Designing a minibinder against a PqqD family protein

The surface our binder covers is built around a helix that presents leucines among charged and polar side chains, with loops and a stretch of strand alongside. It belongs to a PqqD family protein from Streptomycetaceae, and our sequence may be just one domain of that protein.

Here is the target: MNNPRARREGLRAKKTTDGRLAVYDEHTEQGHLLSPLSATVFHLADGTRTLTDLTEAATHTHPTADTTLIRLALTELNTAHLLDTPAQESPADG

And here is the starting binder, 85 residues long: NKKKLLERVFSFKFTLRAKAKKAKRRKAERRLKREKNRFVSRATSLLTKGGYEYDITEEEPEYDEEEGIVTLVVEVDIYKPVPLN

The predicted pose of the binder on its target:
Amino acid sequence: MNNPRARREGLRAKKTTDGRLAVYDEHTEQGHLLSPLSATVFHLADGTRTLTDLTEAATHTHPTADTTLIRLALTELNTAHLLDTPAQESPADG
Amino acid sequence: NKKKLLERVFSFKFTLRAKAKKAKRRKAERRLKREKNRFVSRATSLLTKGGYEYDITEEEPEYDEEEGIVTLVVEVDIYKPVPLN
């Protein structure tokens, strides 16, 4: 499993009042509103954490999270083009 | 006396947006629908393998003519059985 890394270049991000993250993609001129779990994963995915490490870190904020839900969050990020590693490689894709 | 109760553990809202002039609206809608279908297919596979129950609500694409933006929303409500003693 590769260590997921959220894309940082060409983006503007702003935290909303409910813990979500509004992300504007300067390349595509599209906005995305990430759920709180996906926002947490976006922040934590810096290329140094395995899926297991991401899950453990995310449970500090989201106690009910597990690897299934983290893979779902990564799937959202990948669909929104917010990962440096394309989705076809993700173990969640199989 | 054993029965299965479901507790909602996450609500996940997936929003896709694409900028499109009115003349290209339908093409943008089709692209977003393809991306949504890929997400839903993957999400349902993951949730089923993970032992989760879920409800997926898919909305029709909406077009904001003033901003030139197509928006498509999918909501995933995720449930886990509550163990009974």

Every structure is computed, and every effect comes from a model's assessment of the predicted interface, so nothing here is measured.

At the outset, the binder's first strand and the following loop lay F10, F12 and F14 across the target, from L37 and L69 to T79. The binder's helix adds F39, R42, L46 and L47, and its Y52 reaches the target's D66. This design is our current lead.

In round one, the binder with L46I is predicted to underperform the current lead. On the binder's helix, leucine rests against the target's R71, and isoleucine reaches T68 as well. However, the binder's F39 loses contact with the target's L72, so the branched side chain may gain one contact at the expense of a more useful one.

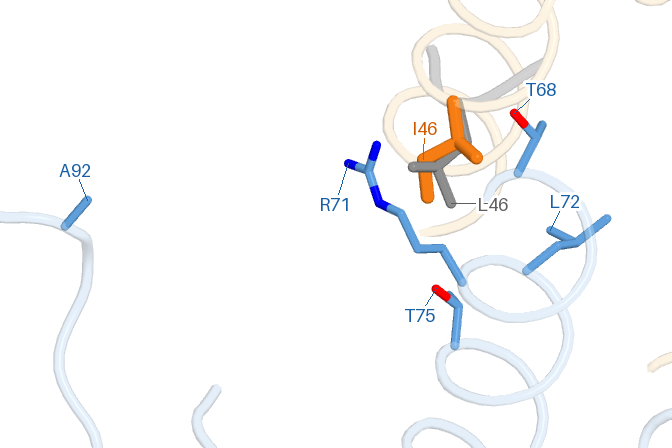
L46I near the target's T68, R71 and L72, with the old side chain gray, the new one orange and target residues blue. Only one of the repeated predictions is pictured each time, with dashes for its possible hydrogen bonds; a bond that most other predictions lack is treated as absent in the text.

Round two combines F14K, A18Q, F39E and Y52N, and we'd expect binding to be far weaker than the current lead's. The model cannot place this binder reliably. Aromatic rings that covered the target's helix give way to charged or polar groups, while A18 was only grazing the target's Q30. Lost nonpolar surface is a plausible cause, though we can't blame any single mutation.

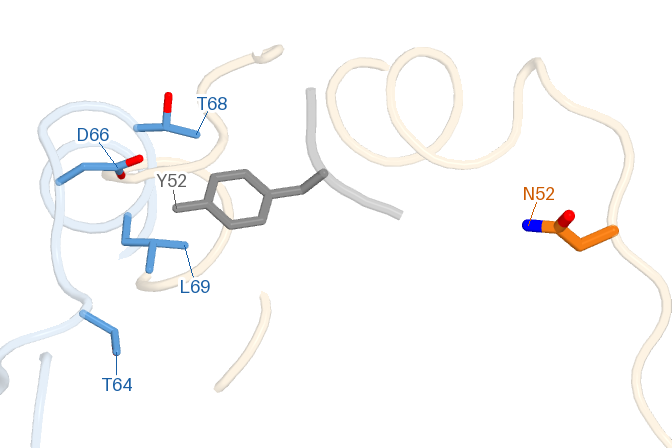
Y52N, overlaid on the earlier pose, with the target's T64, D66, T68 and L69.

Round three pairs K13L with Y52S, a mutant predicted to reduce affinity. Binder position 13, in a loop, only brushes the target with either side chain. Y52 hydrogen-bonds to the target's D66 and lies against T68 and L69, whereas serine makes no lasting contact. That looks like the likelier cost, although the binder's K19, F39 and R42 also lose contacts.

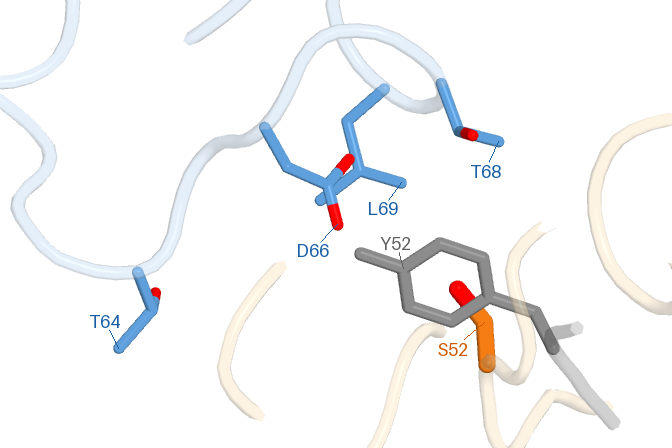
Y52S with the target's D66, T68 and L69.

In round four, the binder with E35Q, F39Y, L46I and K49E is predicted to outbind the current lead. All sit on the binder's helix. Where E35 hardly reached the target, glutamine hydrogen-bonds to the target's Q30 and the backbone of T79. Tyrosine keeps the ring contacts with the target's L72, T75 and E76 and adds T79. I46 again touches the target's T68 and R71, and the charge reversal at 49 creates a salt bridge with R71.

The binder's T15 and R17 also form backbone hydrogen bonds with the target's L33 and G31, pairing strand with strand, while K19 loses its salt bridge to the target's E29. Since L46I did worse alone, the gain probably comes from its companions or from the combination. All four carry forward.

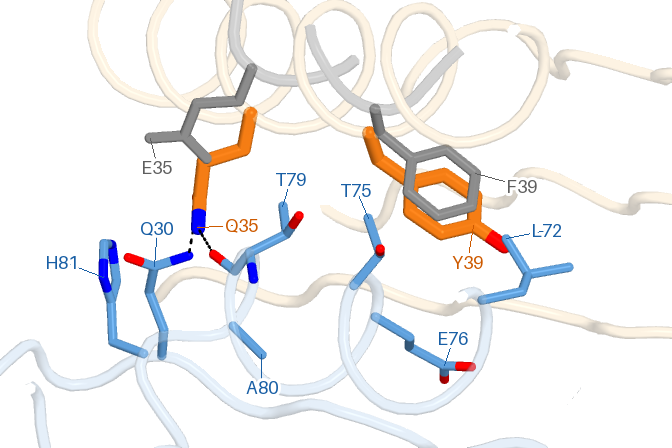
F39Y and E35Q with the target's Q30, L72, T75, E76 and T79.

For round five's K19Y and Y52E variant, we'd expect weaker binding than the current lead's. On the binder's second strand, position 19 loses a backbone hydrogen bond to the target's E29. Glutamate at 52 still touches the target's T68, but puts a negative charge beside D66, plausibly replacing a hydrogen bond with repulsion.

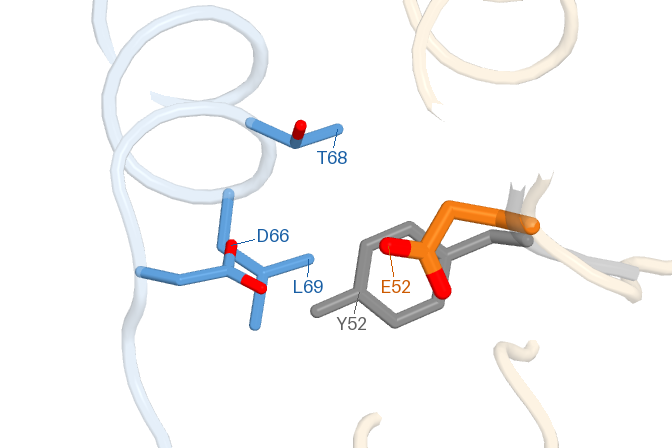
Y52E with the target's D66, T68 and L69.

Round six tries F10R, which the prediction classes as roughly affinity-neutral. Phenylalanine lies against the target's L37, H62, T64 and L69. Arginine keeps L37, gives up L69 and hydrogen-bonds to H62 and T64. Polar contacts seem to offset the lost packing, and the lead keeps F10.

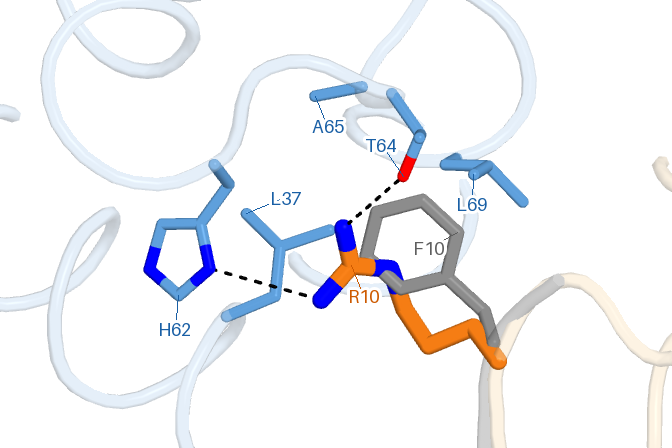
F10R with the target's L37, H62, T64 and L69.

In round seven, the binder with F10L, T15V, R31Q and Y52F is predicted to fall short of the current lead. L10 only skims the target's L37 and L69, V15 loses the backbone bond to its L33, and Q31, on the binder's helix, lets go of its Q30. F52 preserves the ring's packing but has no hydroxyl for the target's D66. Any of these losses could contribute.

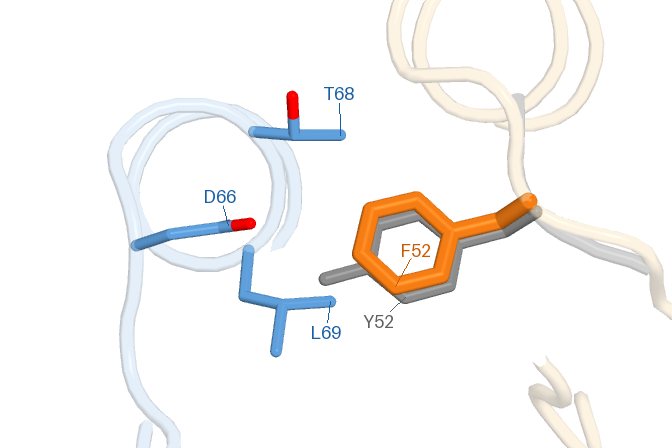
Y52F with the target's D66, T68 and L69.

Round eight brings K13W and Y52K, and we'd expect binding far weaker than the current lead's. No dependable complex emerges. In the lead, K13 makes a backbone hydrogen bond to the target's S35. A bulky tryptophan might disturb that loop, and lysine at 52, although opposite in charge to the target's D66, lacks the flat ring that covers T68 and L69.

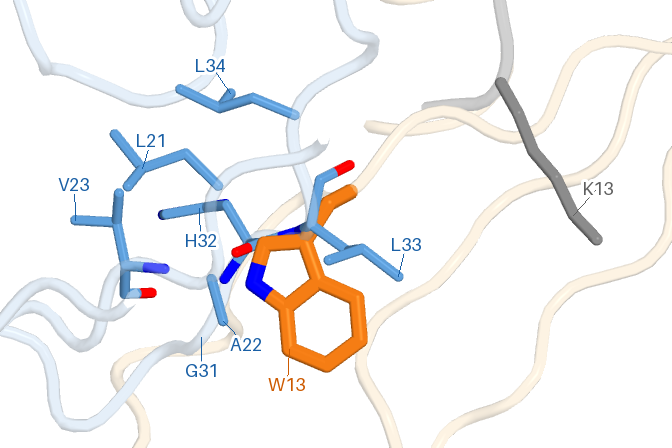
K13W, overlaid on the earlier pose, with the target's G31, H32, L33 and L34.

Round nine's mutant, F10M, F12I, R42Q and I46N, is predicted to be affinity-reducing. M10 retains the target's L37 and L69, but I12 keeps L72 and picks up E76 while losing S35, L37 and A73. On the binder's helix, Q42 and N46 largely disengage. The whole binder shifts and the strand pairing comes apart, suggesting that F12 or I46 helps hold it in register.

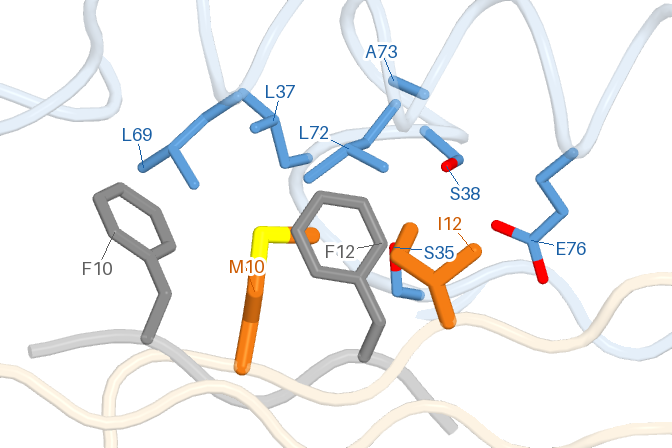
F12I and F10M with the target's S35, L37, L69, L72 and A73.

In round ten, the binder with F14L, T15I, R17K and L47E is predicted to underperform the current lead by a wide margin. The model finds no convincing placement. These mutations alter the loop over the target's E76, both strand-pairing residues, and a leucine that meets the target's L72. A charge against that leucine is a reasonable suspect, but it isn't tested alone.

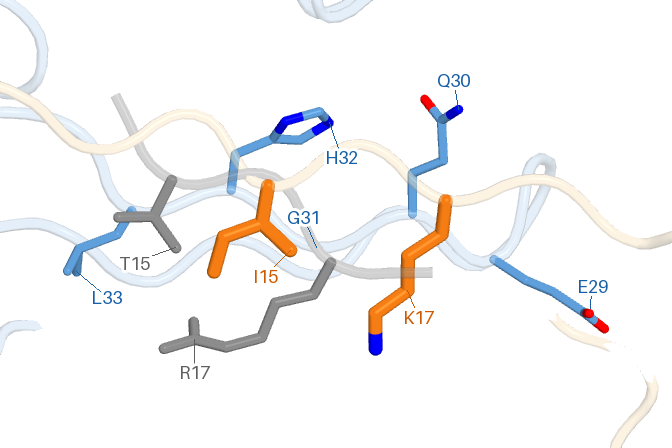
T15I and R17K beside the target's Q30, G31, H32 and L33.

For round eleven's F14P and R42Q variant, we'd expect stronger binding than the current lead's. Proline keeps contact with the target's E76 but gives up T79 and A80, so extra packing is not the explanation. It may instead stiffen the loop leading into the paired strand. Glutamine at 42 still rests on the target's T75 and removes a positive charge near R71. We can't divide the credit, and both carry forward.

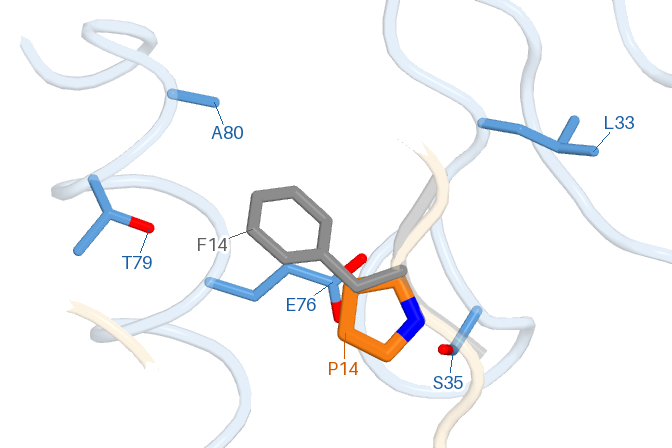
F14P with the target's E76, T79 and A80.

Round twelve tests K19E with R38N, and the predicted verdict is reduced affinity. K19 was only brushing the target's E29, and R38, on the binder's helix, its T79 and H81. Glutamate drifts clear and asparagine just grazes T79. Such marginal contacts explain little, though removing positive charge near an acidic surface might matter.

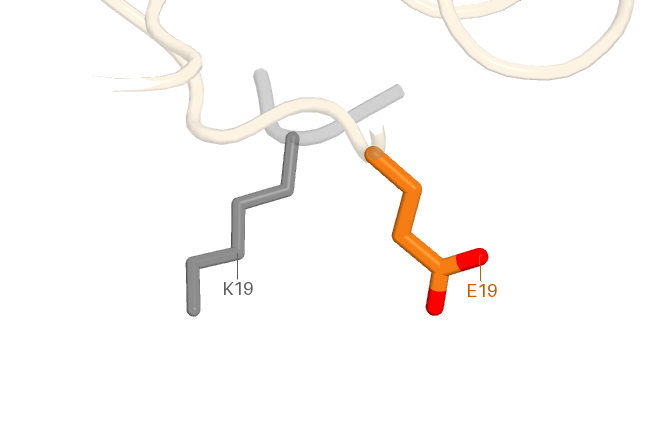
K19E, with the old binder overlaid on the new pose and no target residue close enough to draw.

In round thirteen, the binder with F10M is predicted to outbind the current lead. Methionine keeps the target's L37, A65 and L69 and drops T64. The contacts alone don't explain the gain, though a flexible chain may settle better between the leucines. This time the mutation is isolated, which suggests that its companions caused round nine's decline. M10 carries forward.

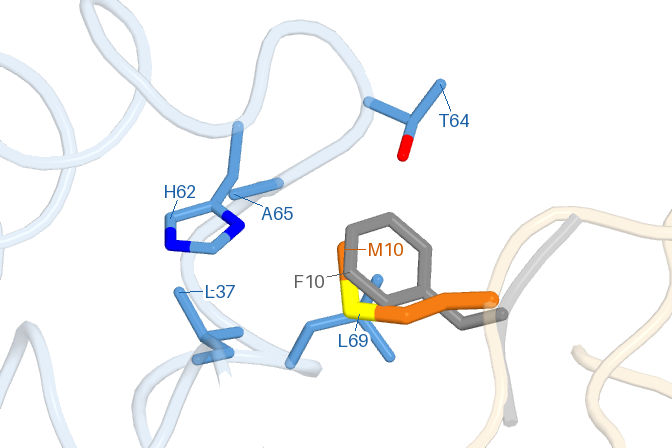
F10M with the target's L37, T64, A65 and L69.

For round fourteen's R31L variant, we'd expect binding on par with the current lead's. Arginine leans on the target's Q30, while leucine scarcely reaches it. That contact apparently contributes little, and R31 stays.

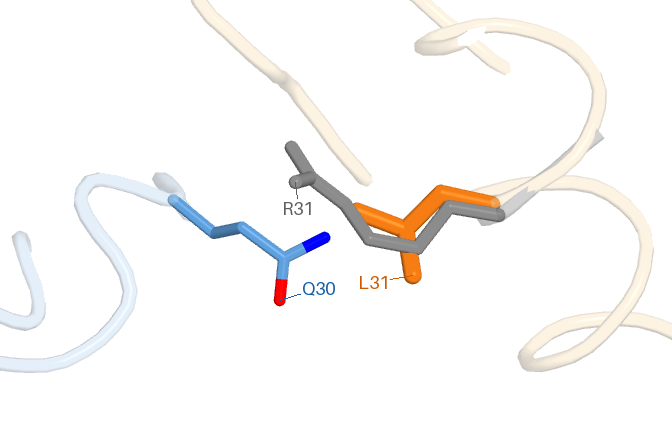
R31L with the target's Q30.

Round fifteen's mutant, R17Q, L32I, Y39F and L47R, is predicted to be strongly affinity-reducing. Q17 preserves the backbone bond to the target's G31, position 32 on the binder's helix remains peripheral, and F39 covers the same residues as tyrosine. R47, however, abandons the target's L72, and the binder's V9 and I46 lose contacts too. As in round ten, suspicion falls on a charge at 47.

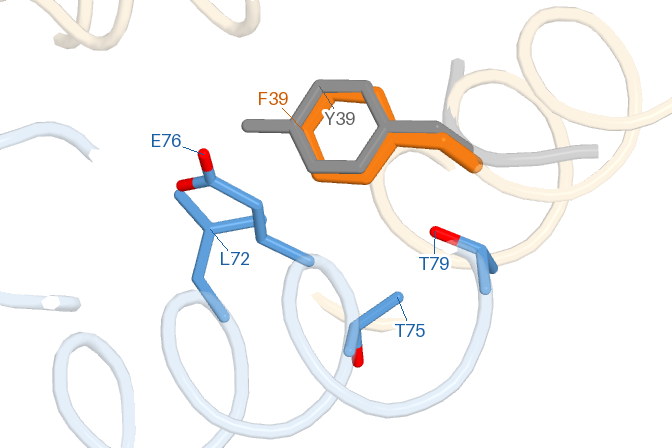
Y39F with the target's L72, T75, E76 and T79.

In round sixteen, the binder with R38L is predicted to match the current lead. Leucine settles against the target's T79, which arginine only grazed. The added contact brings no evident benefit, so R38 stays.

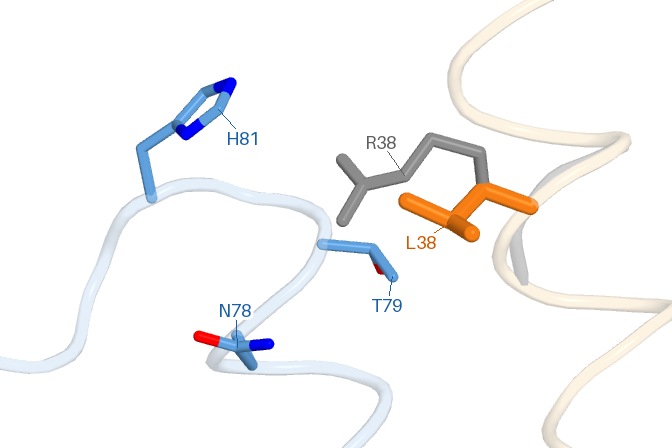
R38L with the target's N78, T79 and H81.

For round seventeen's V9L, L32M, R38Y and Y39T variant, we'd expect binding far weaker than the current lead's. On the first strand, L9 trades a backbone bond to the target's T64 for packing on T64 and L69. M32 stays clear of the target, and Y38 meets its T79. T39 hydrogen-bonds to T79 but uncovers the target's L72, T75 and E76, and the binder's F12 and K13 lose contacts. The missing ring at 39 is a likely contributor.

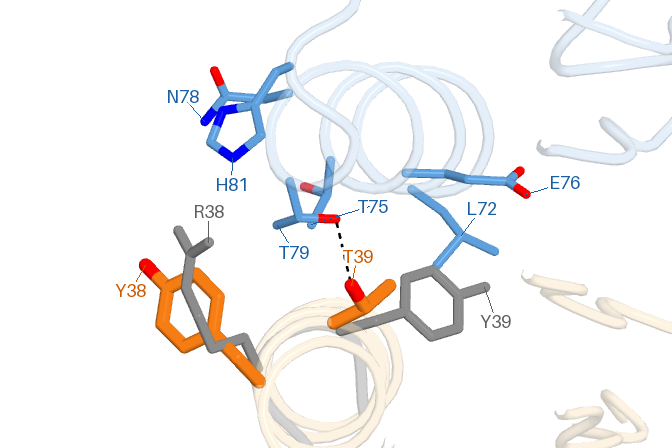
Y39T and R38Y with the target's L72, T75, E76 and T79.

The best design overall is round thirteen's, carrying F10M, F14P, E35Q, F39Y, R42Q, L46I and K49E. Its modelled interface is confident, and it is predicted to bind far better than the start.

Its sequence is: NKKKLLERVMSFKPTLRAKAKKAKRRKAERRLKRQKNRYVSQATSILTEGGYEYDITEEEPEYDEEEGIVTLVVEVDIYKPVPLN

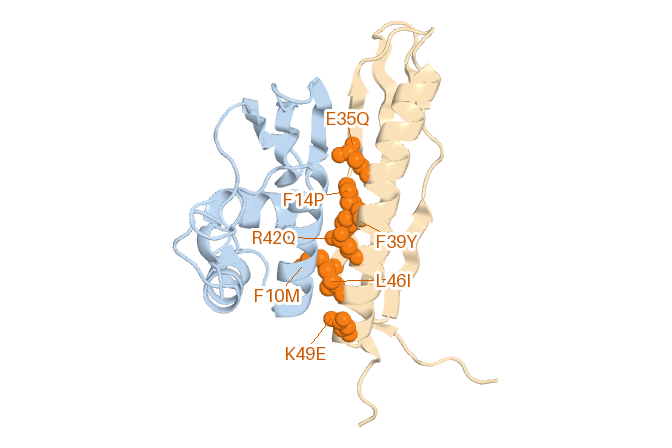
The final complex, with the target pale blue, the binder pale orange and side chains that differ from the start as orange spheres.

So what does this target want? The predictions favor nonpolar cover for its L37, L69 and L72, supplied by methionine at binder position 10, phenylalanine at 12, an aromatic ring at 39 and leucine at 47. They favor tyrosine at 52, offering a ring for packing and a hydroxyl for the target's D66. Around that core, they favor backbone pairing through binder positions 15 and 17, proline at 14, glutamine at 35, and, near the target's R71, a neutral 42, a nonpolar 46 and an acidic 49. Most of these preferences come from grouped mutations and remain tentative. Binder positions 31 and 38 each tolerate leucine. The predictions argue against charge at 47, small side chains at 12 or 39, and replacing Y52, including with an acid beside the target's D66.